The target here is the DUF1850 domain-containing protein from Actinomycetes, and the binder is a minibinder of 92 residues. The notes follow a chain of mutations, each trial built on the best design so far. Every structure and every outcome here is computed, not measured: each effect comes from comparing how a structure prediction model scored the interfaces, and whether any of these designs really binds is unknown.

Target sequence: MLVVLILPGDIQAVGLRLEIVDQTRQRVLFVREVEAADRLLLEHTHSVTKRPVEEVFSVGRGGIAMEELRFDEFGANLPAGPQTIGGVTTTFRHEDAGYYRVLHHGRPLGTVPLRVGGPKVDHVLTLPGGDRVRLLDLAPRGTNVELGIRGVPRATSE

Starting design: MKFIFTDKDEFDILLEISKGGSEYEVDGLKVTISYSEDPDVRTLTLKIEDDNYKVTLTIKQDENGNFEAESSEDYTTMMSYIDEVIEEYLEQ

The predicted pose of the binder on its target:
């Protein structure tokens, strides 16, 4: 019988781990240790406009939160003003160069499900510290994946 | 979730897809597109289902040409499904 022995001083805090999971097979495709308040950037190319779309997330014990949506196409299928979602009102900003920023103010998402786009969409996740992960390097186009945060012990484990 | 949908080109693409039939299978997705029209409103409903999720987008265009949309999912999830349907359609 395995007995979990945690010595005094070995567990000081619960760490956070970003995981990307194949939802069909429930198989973890990617892991990275992260800290609370770290930021993630998800980029892709919009299938119709062919313009970049950027989404900024933050991480925490409650999972992933939405911080910002950024785009530069005028009149697209993107928000044209403030919206209230789940009790959070977004802030819409039109920047000087025609660039738009929609602030979500840490709106809780928990996890982020998405379907991996093809090479023309090309989802790329930028991690804290600047490492980039191309989702097509993890899974074929059309794979249903989920970005999530898991709490892990920081202490020495058996 | 409700948002203003202002991209006529995406509406026209989805409408064109709907003219080929109301149900498709695209790379493991079951896609249902319905279109209806009355004197005041054009409505397009897109349902996309894979093994794990069923997402729904409803787009309405009023008599003045203004668009409004309602989505079952957040932006990231919904965009990834819509982009896949459009990419698969355009590649065929």
């Amino acid at each position: 019988m395995l007995v979990v022995l945690i010595l005094p001083g070995d567990i000081q805090a619960v760490g956070l781990r970003l995981e990307i999971v194949d939802q069909t097979r429930q198989r973890v495709l990617f892991v990275r240790e992260v800290e609370a308040a770290d930021r993630l950037l998800l980029e892709h190319t919009h299938s119709v406009t062919k313009r970049p779309v950027e989404e900024v997330f933050s991480v925490g014990r409650g999972g992933i939160a939405m911080e910002e949506l950024r785009f530069d196409e005028f009149g697209a299928n993107l928000p044209a003003g403030p919206q209230t979602i789940g009790g959070v009102t977004t802030t819409f900003r039109h920047e000087d160069a025609g660039y738009y920023r929609v602030l979500h103010h840490g709106r809780p998402l928990g996890t982020v499900p998405l379907r991996v786009g093809g090479p023309k969409v090309d989802h790329v996740l930028t991690l804290p510290g600047g490492d980039r992960v191309r989702l097509l390097d993890l899974a074929p186009r059309g794979t249903n994946v989920e970005l999530g945060i898991r709490g892990v012990p920081r202490a020495t484990s058996e | 979730m409700k948002f203003i949908f202002t991209d006529k080109d995406e509406f026209d693409i989805l409408l064109e897809i709907s003219k080929g039939g109301s149900e498709y299978e695209v790379d493991g997705l079951k896609v249902t597109i319905s279109y209806s029209e009355d004197p005041d409103v054009r409505t397009l409903t897109l349902k996309i289902e894979d093994d794990n999720y069923k997402v729904t987008l409803t787009i309405k265009q009023d008599e003045n040409g203004n668009f409004e949309a309602e989505s079952s999912e957040d932006y990231t999830t919904m965009m990834s499904y819509i982009d896949e349907v459009i990419e698969e359609y355009l590649e065929q």

In the modelled starting complex, the binder met the target with one long helix, its second, and with several strands and loops. Along that helix, Tyr75 lay against the target's Pro79 and His104, Thr76 and Thr77 met Glu55 and Pro113, and Ser80 and Tyr81 sat by Arg115. Further along, Asp83 bonded to His44 and Ser47, while Glu84, Glu87, Glu88 and Glu91 faced the target's Arg141 and Lys50. Outside the helix, Asp50 and Asp74 paired with Arg115 and Arg107, Asn52 and Tyr53 reached Gln23 and Asn144, and the first strand and the loop after it ran near Asn77, Gln83 and Ile85.

The first trial combined three mutations: phenylalanine in place of Leu29, asparagine in place of Asp74 and alanine in place of Glu91. Leu29, in the third strand, had rested on the target's Arg115, while Asp74 and Glu91 had formed salt bridges with Arg107 and Arg141. Together the changes are expected to hurt badly, and the model no longer settled on a way for the binder to sit. Two of the three removed a negative charge facing an arginine, which probably mattered, but the trial cannot divide the blame. The starting design remained the best design so far.

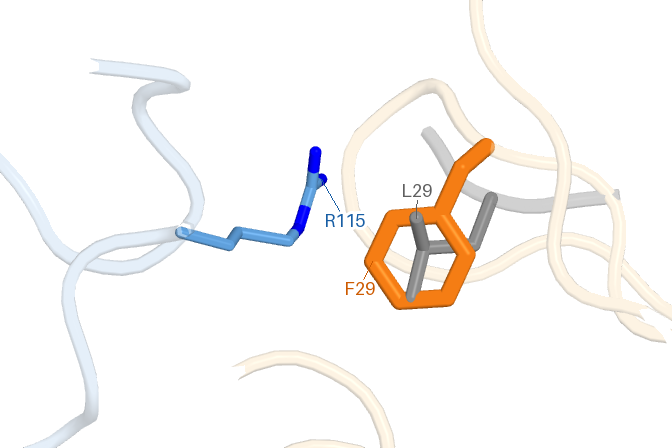
Phenylalanine in place of Leu29, with the old side chain in gray, the new one in orange and the target's Arg115 in blue. Dashes in these pictures mark polar contacts in a single prediction; the discussion ignores those that don't recur across predictions.

The next trial made one mutation, methionine in place of Glu10 in the first helix. Glu10 had touched the target's Val48 and hydrogen-bonded to Asn77. This single change is expected to hurt severely; no reliable placement of the binder came out of the model. Methionine can still offer a greasy surface but cannot replace glutamate's hydrogen bond, a likely part of the cost. The mutation was dropped.

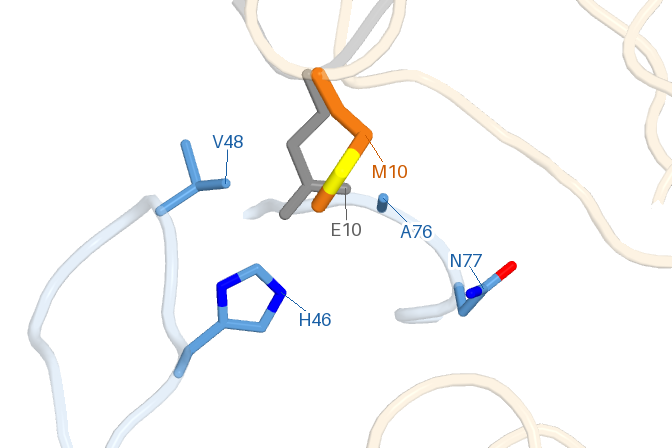
Methionine in place of Glu10, shown with the target's His46, Val48, Ala76 and Asn77.

Then came phenylalanine in place of Ile4, isoleucine in place of Asp7 and tyrosine in place of Thr76. Ile4 had only grazed the target's Leu78 and Gln83, and Asp7 had lain against Ala76. Thr76, near the start of the long helix, had hydrogen-bonded to Glu55 and nestled against Glu55 and Val112. A large loss is expected from the trio, again without a dependable pose. Tyrosine is much larger than threonine and may not have fitted that close contact, though the three were never separated here. The starting design was kept.

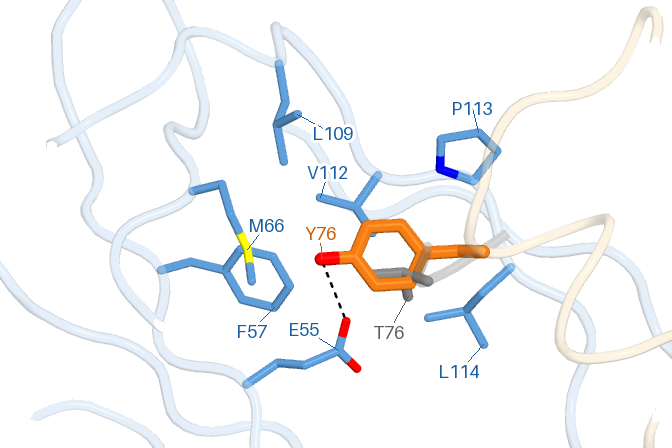
Tyrosine in place of Thr76, shown with the target's Glu55, Phe57, Met66, Leu109, Val112, Pro113 and Leu114.

Another trial on the helix put serine in place of Thr77, glycine in place of Glu87 and methionine in place of Glu88. Thr77's side chain had bonded to the backbone of the target's Pro113 and touched that proline. Glu87 had paired with Lys50 and lain along Ser47, Lys120 and Val121, and Glu88 had paired with Arg141. The set is expected to hurt a great deal, and the binder's position became uncertain. Two negative charges facing basic residues were gone, a plausible cause, but no single mutation can be blamed. None was carried forward.

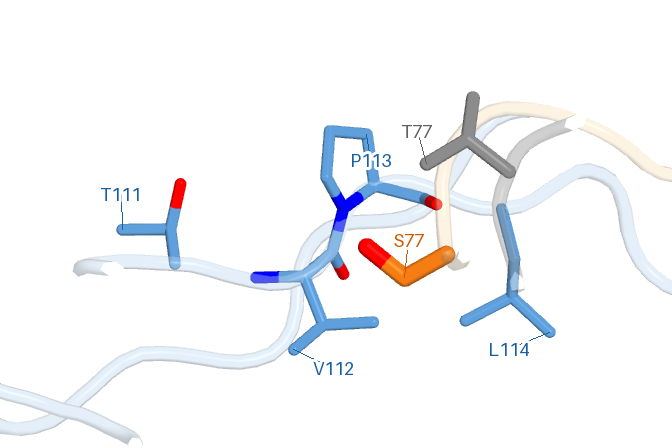
Serine in place of Thr77, laid onto the earlier design's pose, with the target's Thr111, Val112, Pro113 and Leu114.

The following trial tested glycine in place of Asp83 alone. Asp83 had hydrogen-bonded to the side chains of the target's His44 and Ser47 and to the backbone of Ser47, and had also touched Val121. Losing it is expected to hurt badly. The binder took up a different pose, in which Gly83 came only marginally near Ser47. Glycine has no side chain with which to make those bonds, the simplest explanation. Asp83 stayed.

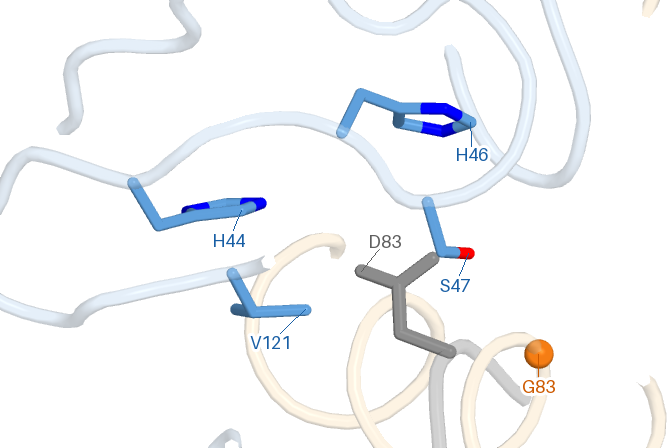
Glycine in place of Asp83, shown with the target's His44, His46, Ser47 and Val121.

A subtler change came next: aspartate in place of Glu87, which had formed a salt bridge with the target's Lys50 and rested on Ser47, Lys120 and Val121. Though the charge was kept, the mutation is expected to hurt severely, with no trustworthy pose. Aspartate's side chain is shorter, so reach, not charge alone, probably matters here. Glu87 was retained.

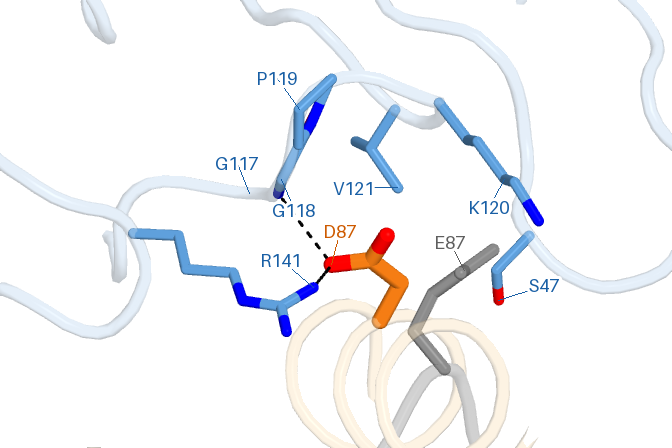
Aspartate in place of Glu87, shown with the target's Ser47, Gly117, Gly118, Pro119, Lys120, Val121 and Arg141.

Arginine in place of Tyr75 was the next single mutation. At the start of the long helix, Tyr75 had lain against the target's Pro79 and His104 and hydrogen-bonded to Gln83. The swap is expected to be very harmful, and the model lost confidence in where the binder sat. A flexible, charged side chain is a poor stand-in for a flat aromatic ring in such a contact, which may explain the result. Tyr75 was kept.

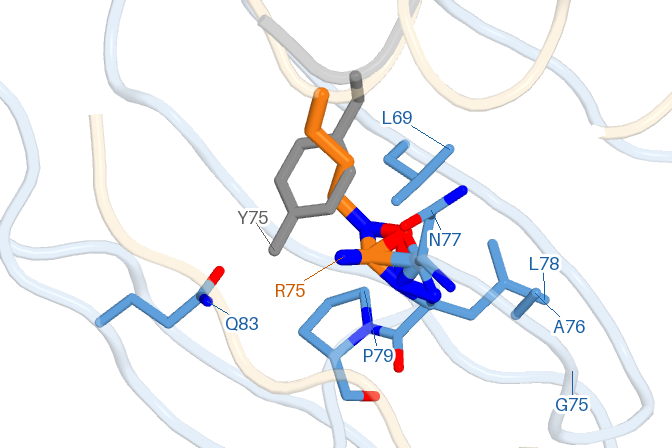
Arginine in place of Tyr75, shown with the target's Leu69, Gly75, Ala76, Asn77, Leu78, Pro79 and Gln83.

Two helix mutations followed, tyrosine in place of Thr77 and lysine in place of Met79. Thr77 had bonded to the backbone of the target's Pro113, and Met79 had touched His44. The pair is expected to hurt badly, once more with no clear binding position. Tyrosine added bulk at one site and lysine added charge at the other; either could have been disruptive. The best design so far was unchanged.

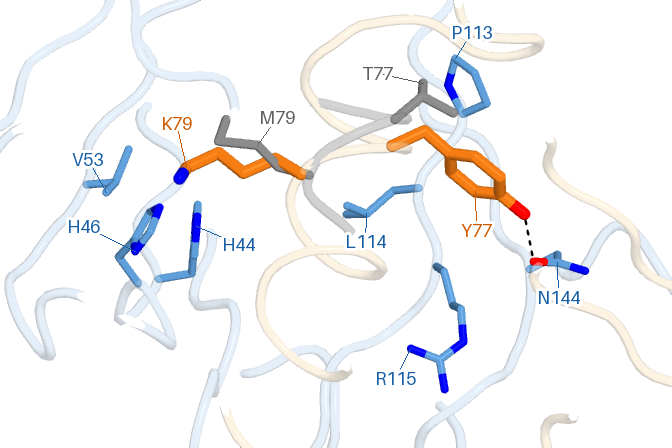
Lysine in place of Met79 and tyrosine in place of Thr77, shown with the target's His44, His46, Val53, Pro113, Leu114, Arg115 and Asn144.

Met79 changed again in the next trial, to phenylalanine, along with threonine in place of Asp27 and lysine in place of Glu88. Met79 had touched the target's His44, Asp27 had bonded to Arg115 through its own backbone, and Glu88 had formed a salt bridge with Arg141. A heavy loss is expected, with no stable arrangement predicted. Lysine would set a positive charge against Arg141, a likely source of repulsion, but the other two mutations may share the damage. All three were left behind.

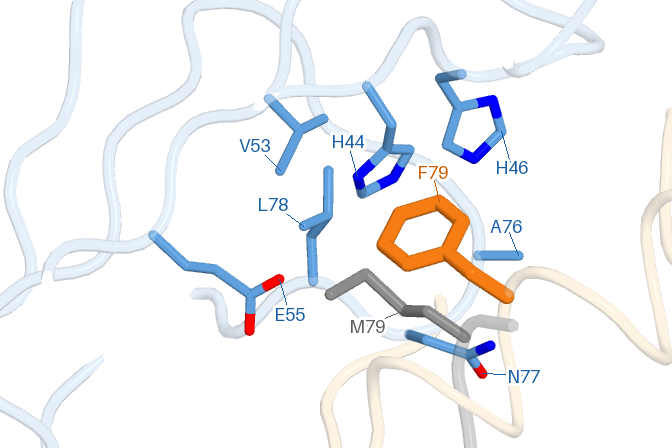
Phenylalanine in place of Met79, shown with the target's His44, His46, Val53, Glu55, Ala76, Asn77 and Leu78.

The next trial turned to Leu90, near the end of the long helix, which had made no steady contact with the target. Glutamate took its place. This mutation is expected to help. Glu90 formed a salt bridge with the target's Lys50, and opposite charges meeting there are the likely reason. Elsewhere, Tyr75 gained a hydrogen bond to His44, while Asn52 lost one to Thr24. Glutamate at position 90 was carried forward in the new best design so far.

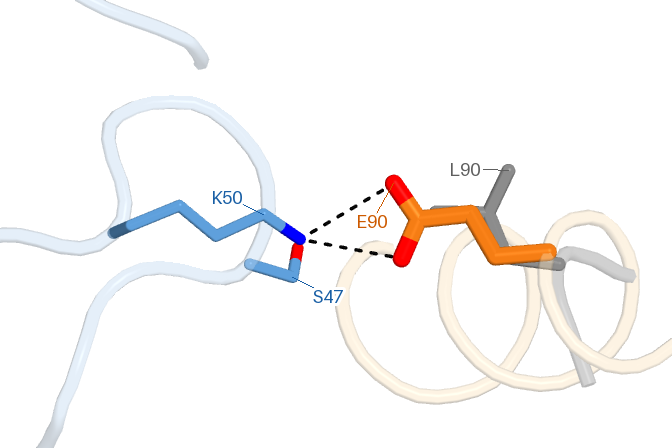
Glutamate in place of Leu90, shown with the target's Ser47 and Lys50.

Onto that design went leucine in place of Asp7, histidine in place of Tyr53 and serine in place of Glu84. Asp7 had touched the target's Gly75, Tyr53 had lain on Pro113 and bonded to Glu146, and Glu84 had paired with Arg141. The combination is expected to make almost no difference. Leu7 spread over Glu73, Phe74 and Gly75, His53 made only faint contact with Pro113 and Asn144, and Ser84 exchanged the salt bridge for a hydrogen bond to Arg115. Gains and losses may simply have offset one another. The previous best was kept.

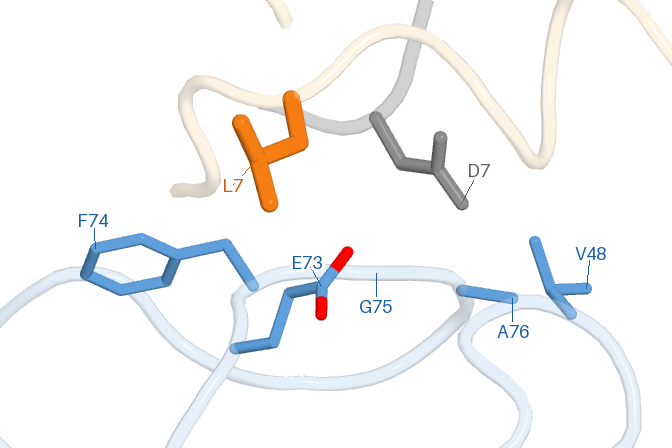
Leucine in place of Asp7, shown with the target's Val48, Glu73, Phe74, Gly75 and Ala76.

Next, phenylalanine in place of Tyr81 tested a single hydroxyl group. Tyr81, midway along the long helix, had rested on the target's Arg115 and hydrogen-bonded to Asn144. Its replacement is expected to hurt badly, and the model offered no firm pose. Phenylalanine keeps the ring but cannot make the hydrogen bond, so that bond was probably important. Tyr81 remained.

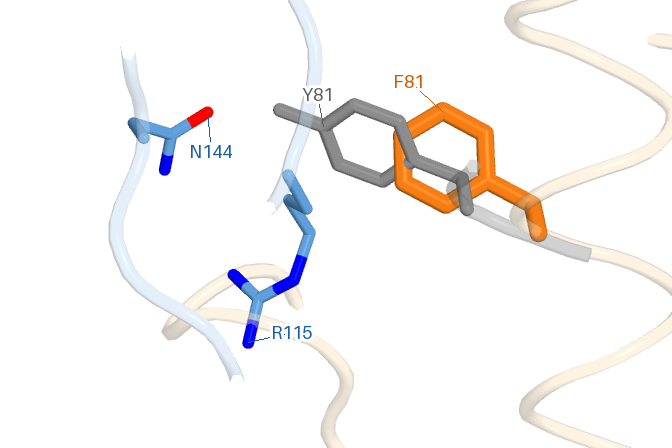
Phenylalanine in place of Tyr81, laid onto the earlier design's pose, with the target's Arg115 and Asn144.

Two acidic residues then changed together: glutamate in place of Asp74 and asparagine in place of Asp83. Asp74 had formed a salt bridge with the target's Arg107, and Asp83 had bonded to His44 and Ser47. The pair is expected to help. Glu74 kept its salt bridge and also touched Leu109, while Asn83 preserved every contact Asp83 had made. The longer side chain at 74 may account for the added contact, but the two effects were not separated. Both mutations were carried forward.

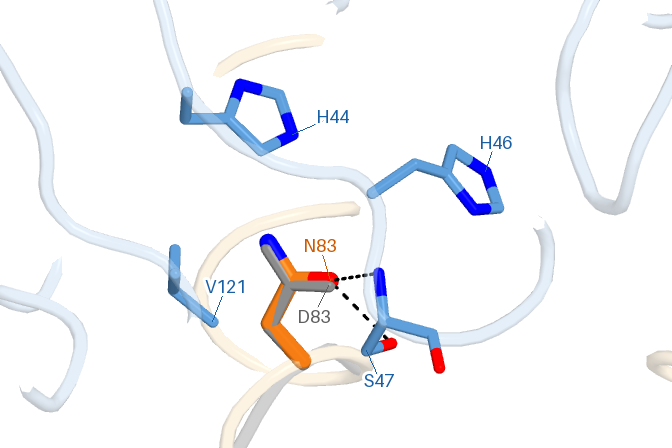
Asparagine in place of Asp83, shown with the target's His44, His46, Ser47 and Val121.

Histidine in place of Tyr53 returned in the next trial, now with alanine in place of Met79. Tyr53 had touched the target's Pro113 and Asn144, and Met79 had rested on His46. Little change is expected in either direction. His53 hydrogen-bonded to Asn144, Ala79 was left with a slight brush against Asn77, and Asn83 lost its bond to His44. The new bond may have made up for contacts lost elsewhere. Neither mutation was adopted.

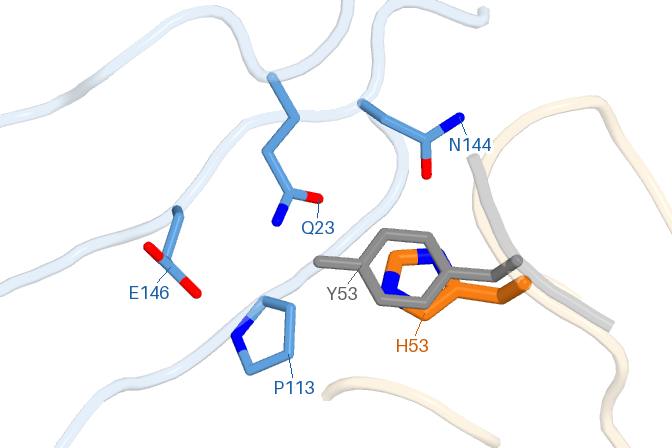
Histidine in place of Tyr53, shown with the target's Gln23, Pro113, Asn144 and Glu146.

A further trial placed alanine at both Ser80 and Glu90, and proline in place of Glu91. Ser80's side chain had bonded to the backbone of the target's Arg115, and the residue had also touched Leu114. Glu90 and Glu91 had formed salt bridges with Lys50 and Arg141. The three together are expected to be severely damaging, leaving the pose unresolved. They removed a hydrogen bond and two charge pairs, reason enough for a loss, though its division among them is unknown. The best design so far stood.

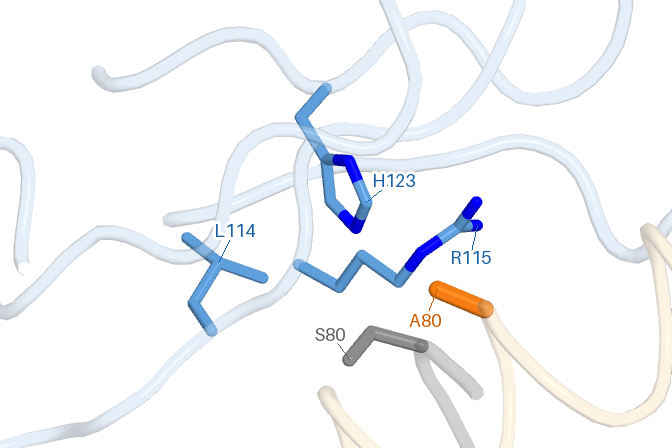
Alanine in place of Ser80, shown with the target's Leu114, Arg115 and His123.

Three loop mutations followed: leucine in place of Phe5, serine in place of Thr6 and valine in place of Asn52. Phe5 and Thr6 had made only loose contacts around the target's Phe74, Gly75, Leu78 and Ala80, while Asn52 had bonded to Thr24 and Asn144. The trio is expected to help. Leu5 now rested on Asn77, Ser6 on Phe74, and Val52 on Gln23 and Asn144, without the old hydrogen bonds. Firmer contact from the first loop may be the reason, but the trial did not isolate it. All three were carried forward.

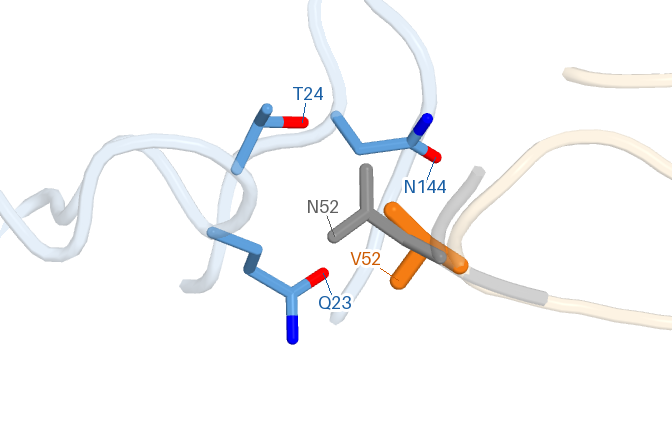
Valine in place of Asn52, shown with the target's Gln23, Thr24 and Asn144.

The next trial set alanine in place of Asp50, valine in place of Tyr53 and aspartate in place of Glu90. Asp50 had paired with the target's Arg115 and bonded to Asn144, Tyr53 had touched Gln23 and Pro113, and Glu90 had paired with Lys50. The set is expected to hurt, though less drastically than many earlier losses. Ala50 made no steady contact and Val53 scarcely met Asn144, while Asp90 kept its salt bridge. The charge lost at 50 is a reasonable suspect, not a proven one. The mutations were set aside.

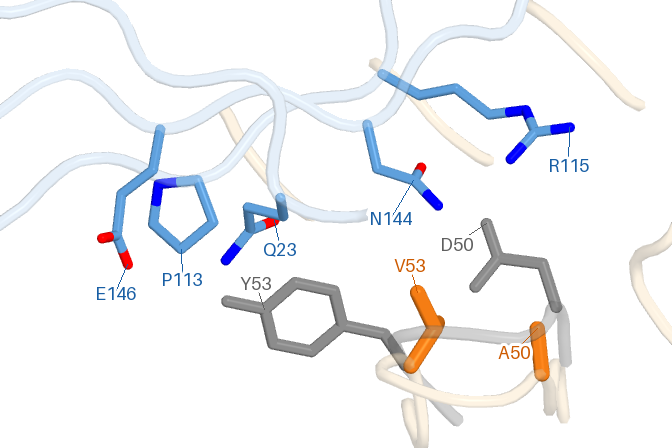
Valine in place of Tyr53 and alanine in place of Asp50, shown with the target's Gln23, Pro113, Arg115, Asn144 and Glu146.

Asparagine in place of Val52 then reversed one earlier mutation on its own. Val52 had rested on the target's Gln23 and Asn144. The reversal is expected to change almost nothing. Asn52 recovered its hydrogen bonds to Thr24 and Asn144, yet these brought no clear advantage; perhaps greasy contact and polar bonding are worth about the same here. It also suggests that valine was not the main source of the earlier gain. Val52 stayed.

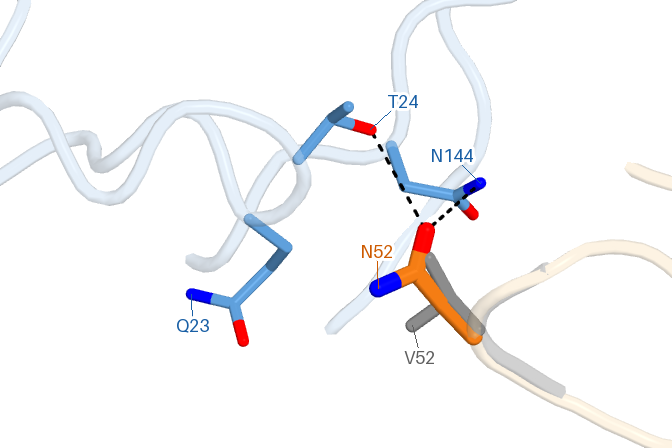
Asparagine in place of Val52, shown with the target's Gln23, Thr24 and Asn144.

The best design overall was therefore the one carrying Leu5, Ser6, Val52, Glu74, Asn83 and Glu90. It is expected to be far better than the starting design, with a confidently predicted interface.

Final design: MKFILSDKDEFDILLEISKGGSEYEVDGLKVTISYSEDPDVRTLTLKIEDDVYKVTLTIKQDENGNFEAESSEEYTTMMSYINEVIEEYEEQ

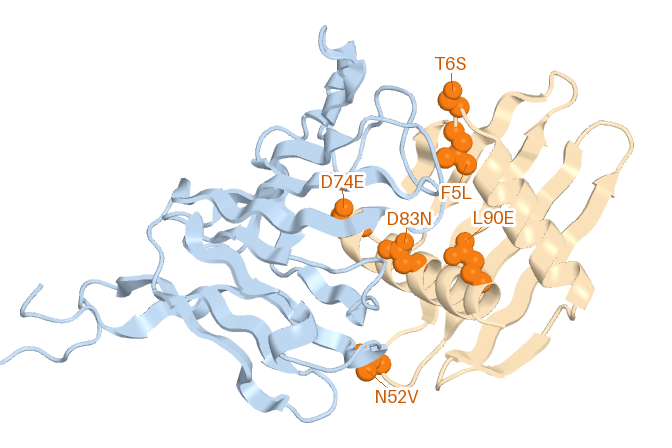
The whole final complex, with the target in pale blue, the binder in pale orange, and the side chains that differ from the start as orange spheres.

What does this target want from a binder? The predictions favor a long helix whose acidic side chains meet the target's basic patch. Glutamate at 90 facing Lys50 has the clearest support, since adding it alone was expected to help. At 87, glutamate is favored over the shorter aspartate. Glutamates at 88 and 91 face Arg141, but their replacements were tested only in groups, so their separate worth is uncertain. Glu84 looks more flexible, as serine there came within a combination that changed little.

The same helix needs exact polar and aromatic partners. The predictions favor tyrosine at 75 and at 81, where the hydroxyl seems to matter, and a side chain at 83 that can hydrogen-bond to His44 and Ser47. Aspartate and asparagine both do this; glycine does not. Small polar residues at 76, 77 and 80 fit the contacts, although every test of them was part of a group. Position 79 accepted alanine within a neutral pair, while lysine and phenylalanine appeared only in combinations that fared badly.

Away from the helix, the predictions favor glutamate at 10, and an acidic residue at 74 to face Arg107, with glutamate present in the better design. Asp50 probably earns its place opposite Arg115, but this was not isolated. Position 52 tolerates valine or asparagine, and position 53 tolerates histidine in place of tyrosine. Leucine at 5 and serine at 6 came with a gain that cannot be assigned to either alone. Above all, the predictions advise against removing or reversing negative charges opposite Lys50, Arg107, Arg115 and Arg141 without a new contact to compensate, and against assuming that a similar side chain will do at 81 or 87.